# Worked trials: an antibody Fv against an M67 family peptidase

The target is an M67 family peptidase from Chloroflexota, and the sequence shown may be one domain of it. The binder is an antibody Fv with two chains, VH and VL.

Target sequence: MRCLGCSDLDAMSVVFRLRKKHWQQMRADAAHKAPEEACGLVAGLEGTSTKVYAVENSLHSPVKFRMDAQQQVDAFLKIEKKGWELAAIYHSHPNGPETPSITDIAEAAYPDVIHLIWSGLNGEWQCRGFIIRQGAFVEIGLEVLDQE

Starting binder: VH: QVQLVQSGGEVKKPGASVKVSCKASGYTFTNYGMSWVRQAPGQGLEWMGWIRTVNGKTNYEQKFQGRVTMTTDTSTGTAYMELRSLTSDDTAVYYCARVISPYMDIDSQALIDVWGQGTTVTVSS VL: DIQLTQSPDSLAVSLGERATINCKSSQSLLLSNTKYTPLAWYQQKPGQPPKLLIYWASSRLSGVPDRFSGSGSGTDFTLTISSLQAEDVAVYYCQQSKDGPVTFGGGTKVDIK

Computed backbone of the complex, before any changes:
Amino acid sequence: MRCLGCSDLDAMSVVFRLRKKHWQQMRADAAHKAPEEACGLVAGLEGTSTKVYAVENSLHSPVKFRMDAQQQVDAFLKIEKKGWELAAIYHSHPNGPETPSITDIAEAAYPDVIHLIWSGLNGEWQCRGFIIRQGAFVEIGLEVLDQE
Amino acid sequence: QVQLVQSGGEVKKPGASVKVSCKASGYTFTNYGMSWVRQAPGQGLEWMGWIRTVNGKTNYEQKFQGRVTMTTDTSTGTAYMELRSLTSDDTAVYYCARVISPYMDIDSQALIDVWGQGTTVTVSS
Amino acid sequence: DIQLTQSPDSLAVSLGERATINCKSSQSLLLSNTKYTPLAWYQQKPGQPPKLLIYWASSRLSGVPDRFSGSGSGTDFTLTISSLQAEDVAVYYCQQSKDGPVTFGGGTKVDIK
């Protein structure tokens, strides 16, 4: 278990690279599903996104999400077949907050997976990335790659 | 390339303990749970319990509660299962098996997808 | 708490013929908040660990031949091998993960007649 801010990898120094098409995919999914929370998984390789797997929010809720279990499992299996890793999980907060909610922190189960939060405040969608561990979170850097 | 490699077979006397290791490779250890399943000679599969690698929280089948301890070492990607107070009824092949569980939920509809090669434990006097 | 009963205990089928394995759950495996059923099928050849074939009652794992199919819902489930091959000789287990402890069926041994 890694300590937030310890001498290992500092979360503030971690940058996750998103290919532009994957960033656009998630934004479109968040916008389309609003006012319900959207969610999904992001596969990656060596710190760069390789594919987005949008999944159904089985709660169909504007304030909570729970990925459809079959689609989540299917995505895990597909990612592994490609030789990729689960790099990130995303979901949306159409009306904020821009950071992980109390529920997000309490239910986080993947300390080494980046959590991408899409917020739709003021009619504009933005994405922020976090590592969530032991009841806390730390923001990480996101870089959107212009070329595919 | 996902692989679970277990420690070698063991012969034990009644009353002893056994600790089986399971080294995971080819995937991010903390993204999955680990289950332990045993199979007595000529018998079916018996679930013993599972451990959530993210926080070490365990669920043991009632039959094993009090005799089994499951642990992990996340720095090496290794799971362990220790079974105490062995009897001849504990003679079996013990498998570790990876669990896909949505959000590592205790009551989740988990899927066991990858199995170790098995560790034969023989308990004889 | 949920017990799975497989039938038959053993089955001999000629090469190329259909093999049908049944699994009955003591309680419904339906989930009220989702459209999937947490029932899986495993194949175990002698001296080997089990291998996942089917999950969510009917989803075939990538790489599993399409002659394997799963069906059913509620309490009654079936694994079908549409055209039995020599390499399909094994013991087959169903497994549920709805509630309480994970449980397996007792197994069905499939042989070539």

Residues are numbered sequentially along each chain as shown, not by an antibody numbering scheme. The structures and binding effects described here are plausible, but they are computed predictions, not measurements.

The site on the target mixes greasy and charged surface. Its helices offer A69, V73, F76 and L77 beside the charged D74, E80 and K81. Strand residues L41, L86 and I89 add nonpolar surface, while nearby loops contribute R66, M67, D68, A109 and Y110. Much of the starting binder's contact comes from CDR-H3, the third hypervariable loop of VH. CDR-H1, CDR-H2 and VL cover the surroundings.

Each trial below makes its edits on the best design so far and is compared with that design.

## Trial 1: VH R98N and VH D105W

Q: Explain how VH R98N with VH D105W changes binding to the target.

A: The pair is predicted to erode binding badly, so the starting design stays the best so far. Both residues sit in CDR-H3. Before the edits, VH R98 forms a salt bridge with the target's E80, and VH D105 forms one with the target's R66. The model finds no clear placement for either replacement. Neither N nor W carries a charge, so losing both charge pairs is a likely reason for the decline. The trial cannot say which loss matters more.

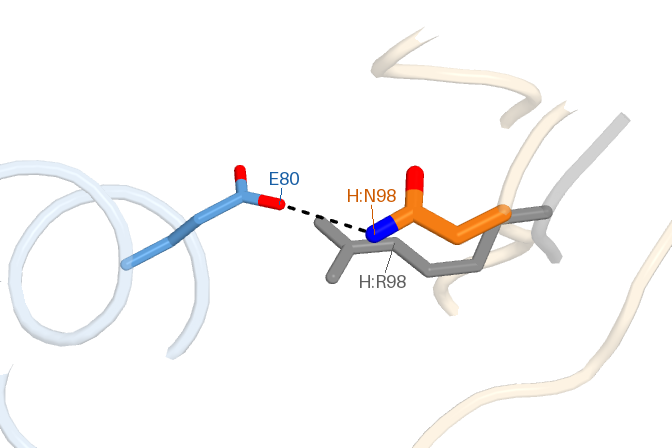
Close-up of VH R98N with the target's E80; the old side chain is gray, the new one orange and the target residue blue. In every panel, a dashed line is a polar contact in that particular model; a bond that most other predictions lack is treated as absent in the text.

## Trial 2: VH N31L and VL S62D

Q: If we introduced VH N31L and VL S62D, should we expect the binder to improve?

A: Yes, a plain improvement is predicted, and this pair becomes the best design so far. VH N31, in CDR-H1, packs against the target's Y110. L31 keeps that contact and adds M1 and C3 of the target. VL S62, in CDR-L2, hydrogen-bonds to the target's K81, and D62 replaces that bond with a salt bridge. A larger nonpolar side chain and a charge opposite to K81 both plausibly suit their surroundings, but the edits are not tested apart.

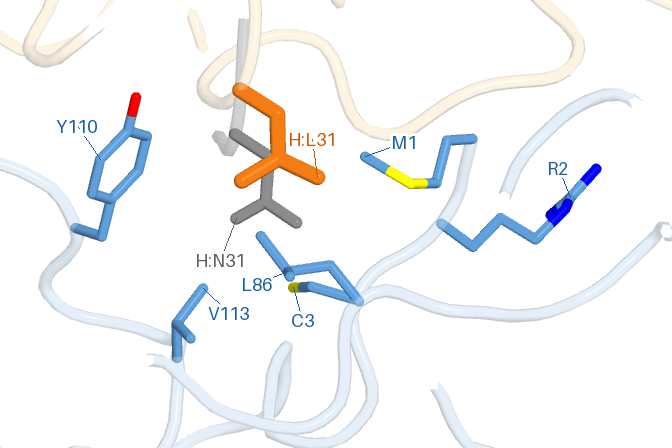
Close-up of VH N31L with the target's M1, C3, L86 and Y110 among the residues drawn.

## Trial 3: VH I106Y

Q: What happens to affinity for the target when VH I106Y is introduced into the binder?

A: Predicted affinity falls, and the best design so far is unchanged. Position 106 lies in CDR-H3. Neither I106 nor Y106 holds a lasting contact with the target, so the contacts do not explain the loss. The larger, more polar Y may disturb the loop itself, but nothing here shows that directly.

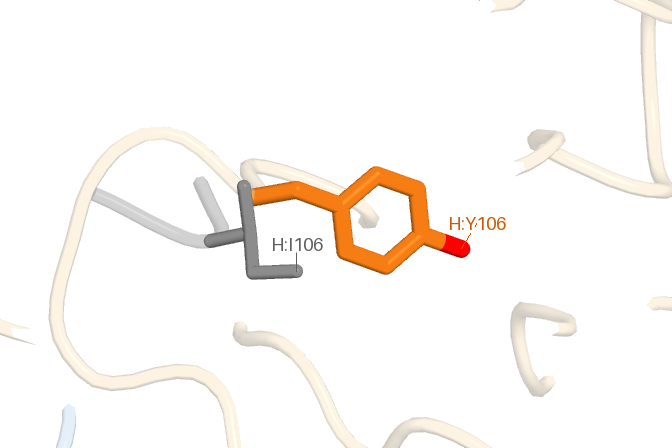
Close-up of VH I106Y, where no target residue is close enough to be drawn.

## Trial 4: VH P102E and VL N33I

Q: Give a verdict on VH P102E with VL N33I: tighter, looser, or same binding?

A: Much looser, by prediction, so the pair is not carried forward. VH P102, in CDR-H3, packs against A69, Q72 and V73 of the target. VL N33, in CDR-L1, has no lasting contact there. With both edits in place, the model cannot settle where either new side chain goes. A charged E is probably a poor match for the nonpolar A69 and V73, though the share owed to N33I remains unknown.

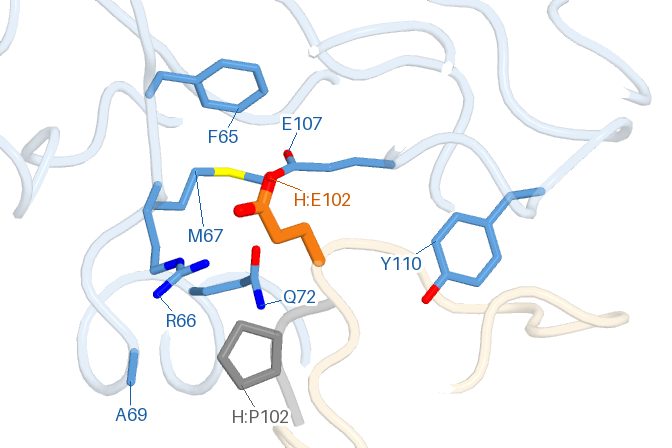
Close-up of VH P102E with the target's M67, A69, Q72 and Y110 among the residues drawn.

## Trial 5: VH Y27F

Q: Should VH Y27F go into the affinity-maturation round?

A: Optional; predicted binding is about the same, and the best design so far stays in place. VH Y27, in CDR-H1, packs against the target's M1. F27 gives up that contact and only grazes the target's E80. F is Y without its hydroxyl, so the result suggests that neither this hydroxyl nor the M1 contact contributes much.

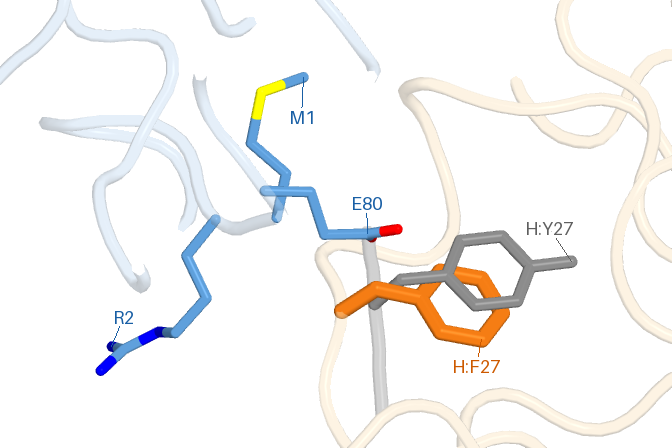
Close-up of VH Y27F with the target's M1, R2 and E80.

## Trial 6: VL Y55K

Q: Explain how VL Y55K changes binding to the target.

A: It is predicted to leave binding about as it is, so Y55 is retained. This framework residue lies beside CDR-L2 and packs on the target's L77. K55 keeps that packing and adds a salt bridge with the target's D74. Elsewhere, VL T34 gains a hydrogen bond to D68 and VL W56 gains one to D74. The new charge pair may be offset by the loss of the aromatic ring, which would fit a level result.

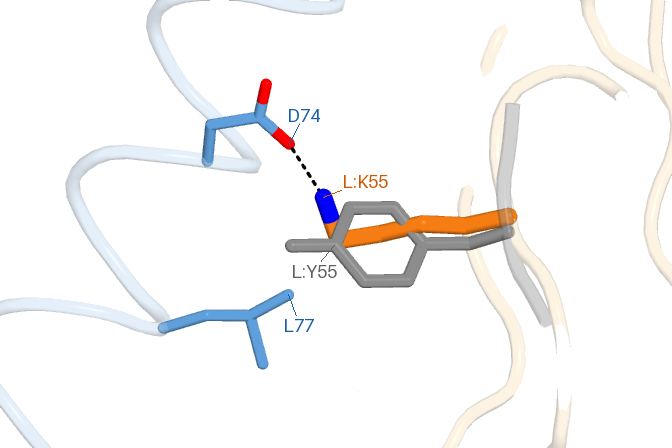
Close-up of VL Y55K with the target's D74 and L77.

## Trial 7: VH L31V, VH Y103I and VH S108Y

Q: If we introduced VH L31V, VH Y103I and VH S108Y, should we expect the binder to improve?

A: No, a plain decline is predicted, and the best design so far keeps L31, Y103 and S108. In CDR-H1, L31 packs on the target's M1, C3 and Y110, while V31 makes only light contact with F76, L86 and Y110. In CDR-H3, Y103 packs on the target's M67. I103 instead packs on F76, I89 and Y110, and its backbone hydrogen-bonds to Q72. S108 grazes A69, and Y108 has no lasting contact.

VH V54 and M104 also gain packing, so the contact list is not uniformly poorer. The smaller V31 may account for part of the loss, but the trio does not isolate it.

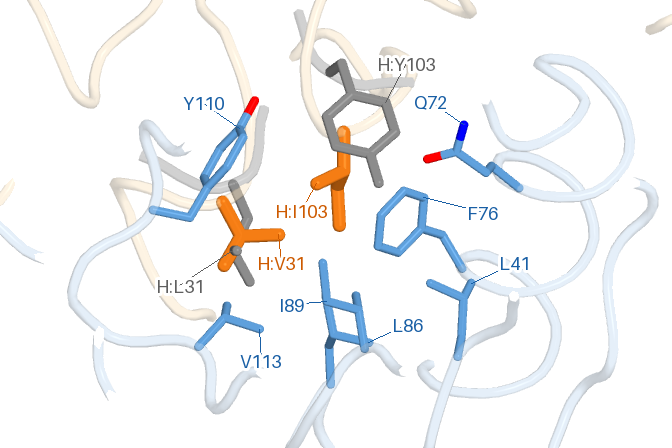
Close-up of VH Y103I and VH L31V with the target's Q72, F76, I89 and Y110 among the residues drawn.

## Trial 8: VH S101E and VH Y103D

Q: What happens to affinity for the target when VH S101E and VH Y103D are introduced into the binder?

A: Predicted affinity falls sharply, and neither edit is kept. Both positions are in CDR-H3. S101 lightly touches the target's Q72 and Y110, while Y103 packs on M67. The model gives no dependable position for E101 or D103. Two added negative charges likely fit poorly where the earlier contacts were uncharged, but the edits cannot be ranked separately.

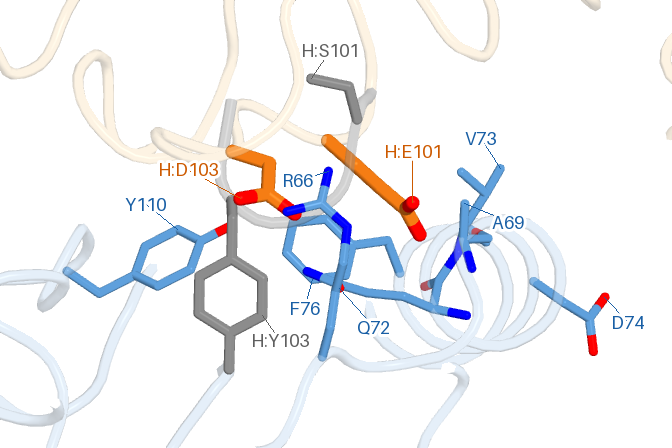
Close-up of VH Y103D and VH S101E, the variant laid onto the earlier design's pose, with the target's R66, Q72, F76 and Y110 among the residues drawn.

## Trial 9: VH T28I

Q: Give a verdict on VH T28I: tighter, looser, or same binding?

A: Much looser, by prediction, so T28 stays. In CDR-H1, the T28 side chain hydrogen-bonds to the backbone of the target's C3, and its own backbone bonds with that of M1. It also packs on R2 and C3. I28 packs on M1 and R2, but the hydrogen bonds are gone. I has no hydroxyl with which to replace the side-chain bond, a likely contributor to the large loss. As a single edit, the result belongs to this position alone.

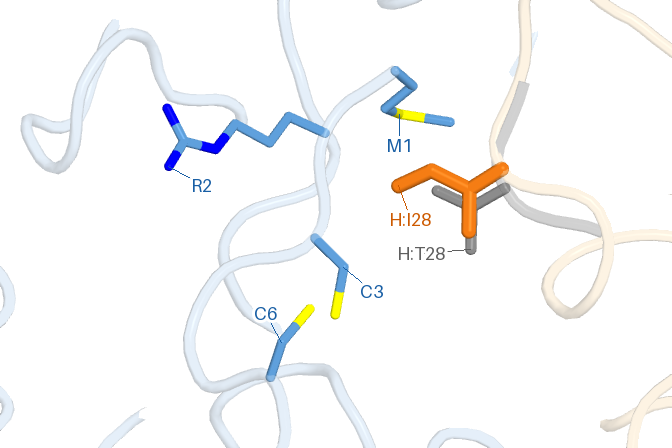
Close-up of VH T28I with the target's M1, R2, C3 and C6.

## Trial 10: VL N33D

Q: Should VL N33D go into the affinity-maturation round?

A: Yes; it is predicted to improve binding plainly and becomes part of the best design so far. Yet in CDR-L1, neither N33 nor D33 shows a lasting contact in this comparison. The whole pose shifts instead. VL Y36 gains packing on the target's A69, and VL Y55 gains packing and a hydrogen bond at Q70.

There are losses too, as VH I100 leaves V73 and F76. VH D113 no longer sits near the like-charged E80, which may help. The direct contacts at position 33 do not explain the gain.

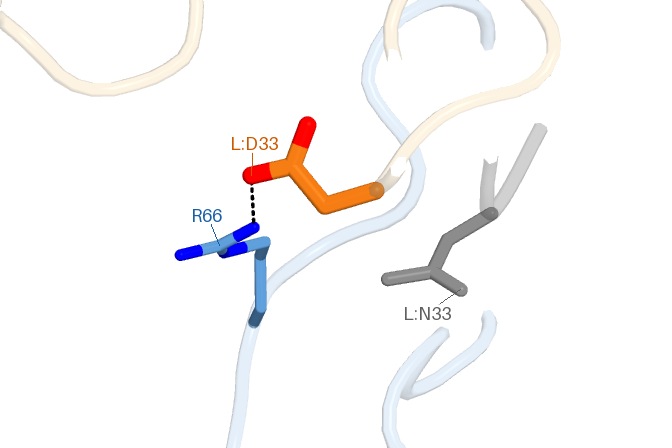
Close-up of VL N33D, the old binder laid onto the new pose, with the target's R66.

## Trial 11: VH Y103V, VH I106Y and VL Y36N

Q: Explain how VH Y103V, VH I106Y and VL Y36N together change binding to the target.

A: The trio is predicted to erode binding plainly, so the best design so far does not change. In CDR-H3, Y103 now packs on the target's R66. V103 moves to Q72, I89 and Y110, with a backbone hydrogen bond to Q72. Neither I106 nor Y106 has a lasting contact. In CDR-L1, VL Y36 packs on D68, A69 and Q70 and hydrogen-bonds to D68, while N36 keeps only the bond.

The pose also shifts: VH I100 regains V73 and F76, but VH P102 loses its backbone bond to Q72. The smaller N36 plausibly gives up useful packing, though no single edit can be blamed.

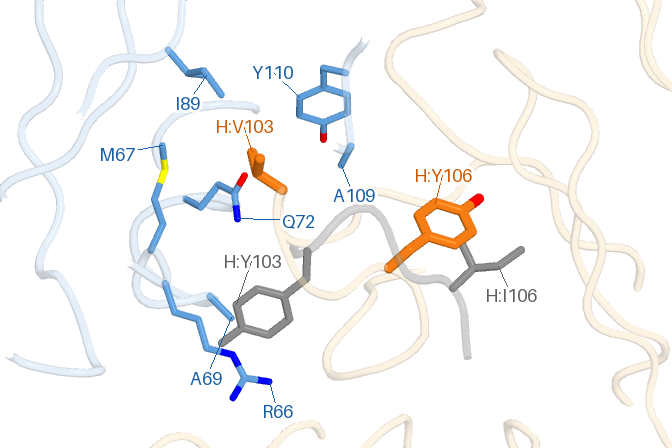
Close-up of VH Y103V and VH I106Y with the target's R66, Q72, I89 and Y110 among the residues drawn.

## Trial 12: VH Y103V, VH Q109W and VL Y36N

Q: If we introduced VH Y103V, VH Q109W and VL Y36N, should we expect the binder to improve?

A: Yes, a plain improvement is predicted, and all three edits enter the best design so far. V103 replaces packing on the target's R66 with packing on M67, Q72, F76, I89 and Y110. Its backbone also hydrogen-bonds to Q72 and to the backbone of A109. In the same loop, Q109 barely reaches A69, whereas W109 packs on A69, Q72 and V73. VL N36 keeps its bond to D68, adds one to the backbone of A69, and still packs on A69.

The pose shifts, with VH I100 regaining V73 and F76 while VH P102 loses contacts to A69 and Q72. Trial 11 shares Y103V and Y36N but has I106Y in place of Q109W. The broad aromatic surface of W109 may therefore help, although that comparison does not isolate it.

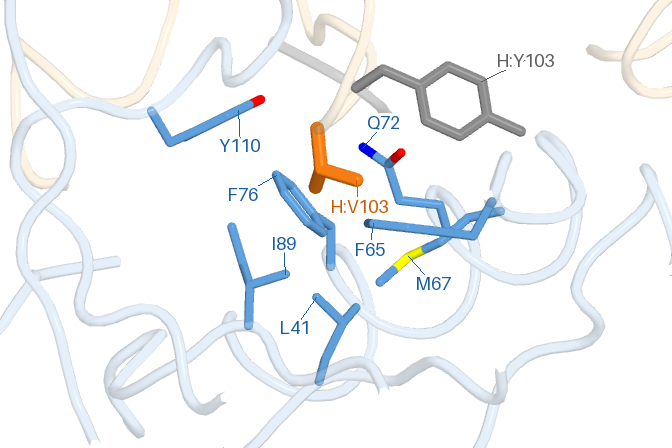
Close-up of VH Y103V, the old binder laid onto the new pose, with the target's M67, Q72, F76, I89 and Y110 among the residues drawn.

## Trial 13: VH I100V

Q: What happens to affinity for the target when VH I100V is introduced into the binder?

A: Predicted affinity falls plainly, and I100 is kept. This CDR-H3 residue packs on the target's V73 and F76, but V100 retains only F76. Elsewhere, VH L31 gains contacts to L86 and Y110, while VL N36 loses its bond to D68 and VH D105 comes near the like-charged E107. V is one carbon smaller than I, so reduced nonpolar contact is a reasonable explanation.

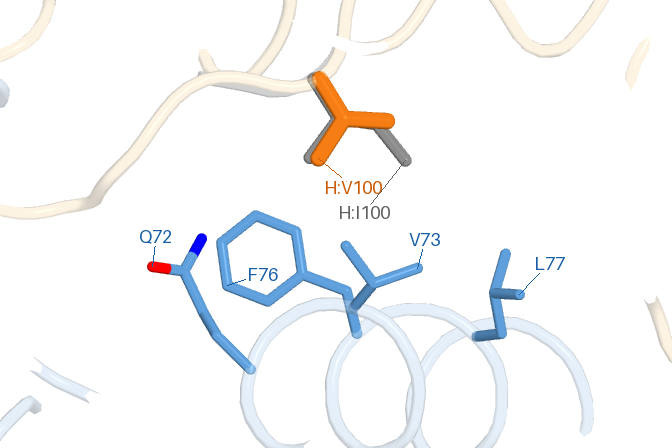
Close-up of VH I100V with the target's Q72, V73, F76 and L77.

## Trial 14: VH V103Y, VH M104G and VL D99S

Q: Give a verdict on VH V103Y, VH M104G and VL D99S: tighter, looser, or same binding?

A: Much looser, by prediction, so the best design so far stands. In CDR-H3, V103 gives up its broad packing and backbone bonds. Y103 packs on the target's R66 and A69, and its side chain bonds to the backbones of M67 and A69. M104 packs on F65, D104, E107 and A108, while G104 only brushes A109. In CDR-L3, neither D99 nor S99 has a lasting contact.

As the pose shifts, VH S101 also loses backbone bonds to Q72 and Y110. G has no side chain to replace M104's packing, a probable part of the loss, but the three edits remain entangled.

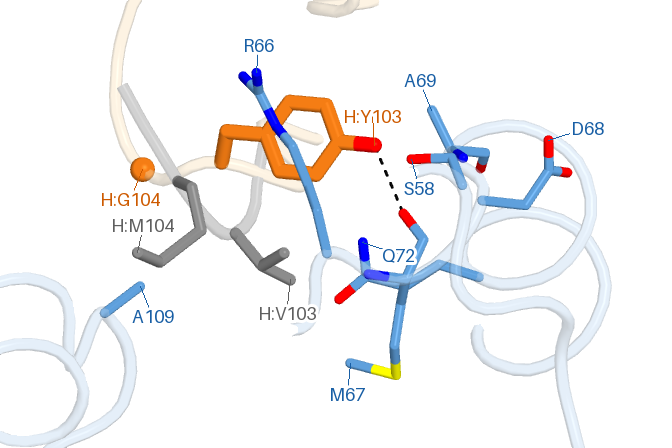
Close-up of VH V103Y and VH M104G, the old binder laid onto the new pose, with the target's R66, M67, A69 and Q72 among the residues drawn.

## The overall best design

The overall best is the design from trial 12. It carries VH N31L, Y103V and Q109W with VL N33D, Y36N and S62D, and is predicted to bind far better than the start.

Final binder: VH: QVQLVQSGGEVKKPGASVKVSCKASGYTFTLYGMSWVRQAPGQGLEWMGWIRTVNGKTNYEQKFQGRVTMTTDTSTGTAYMELRSLTSDDTAVYYCARVISPVMDIDSWALIDVWGQGTTVTVSS VL: DIQLTQSPDSLAVSLGERATINCKSSQSLLLSDTKNTPLAWYQQKPGQPPKLLIYWASSRLDGVPDRFSGSGSGTDFTLTISSLQAEDVAVYYCQQSKDGPVTFGGGTKVDIK

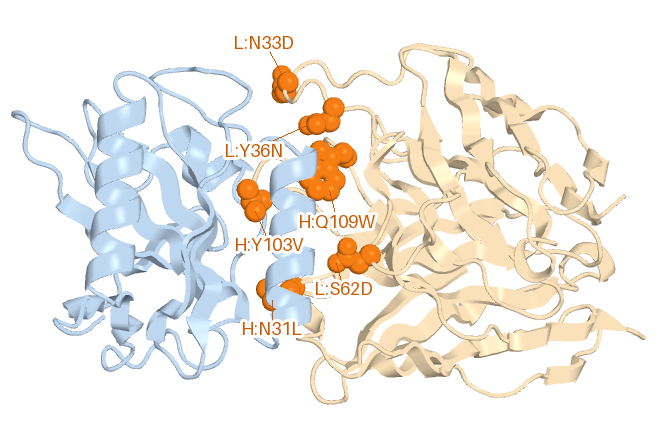
The whole final complex, with the target pale blue, the binder pale orange and the side chains that differ from the start shown as orange spheres.

## What this target wants from a binder

The predictions favor a nonpolar CDR-H3 core framed by matched charges. At VH 100, I is preferred to V against the target's V73 and F76. At VH 103, V works in the final combination, but it also appears in a losing one, so its value depends on context or partners. W at VH 109 looks promising beside A69, Q72 and V73, though it is tested only in company. M at VH 104 supplies packing worth keeping, and I at VH 106 is safer than Y.

Around that core, the predictions favor keeping VH R98 opposite E80 and VH D105 opposite R66. VL D62 offers K81 an opposite charge. VL D33 improves the prediction on its own, and in the final model it forms a salt bridge with R66. VH T28 needs its small, hydrogen-bonding side chain, while L at VH 31 suits the M1, C3 and Y110 area in the combination tested.

Some positions look forgiving: F at VH 27 and K at VL 55 each leave the prediction about level. The clearest things to avoid are removing the charge partners of E80 and R66 together, placing acids at VH 101 and 103 together, and replacing T28 with a side chain that cannot hydrogen-bond. An acid at VH 102 is also suspect, though it is tested only alongside a VL edit. New contacts alone are no guarantee, since several losing variants gain some.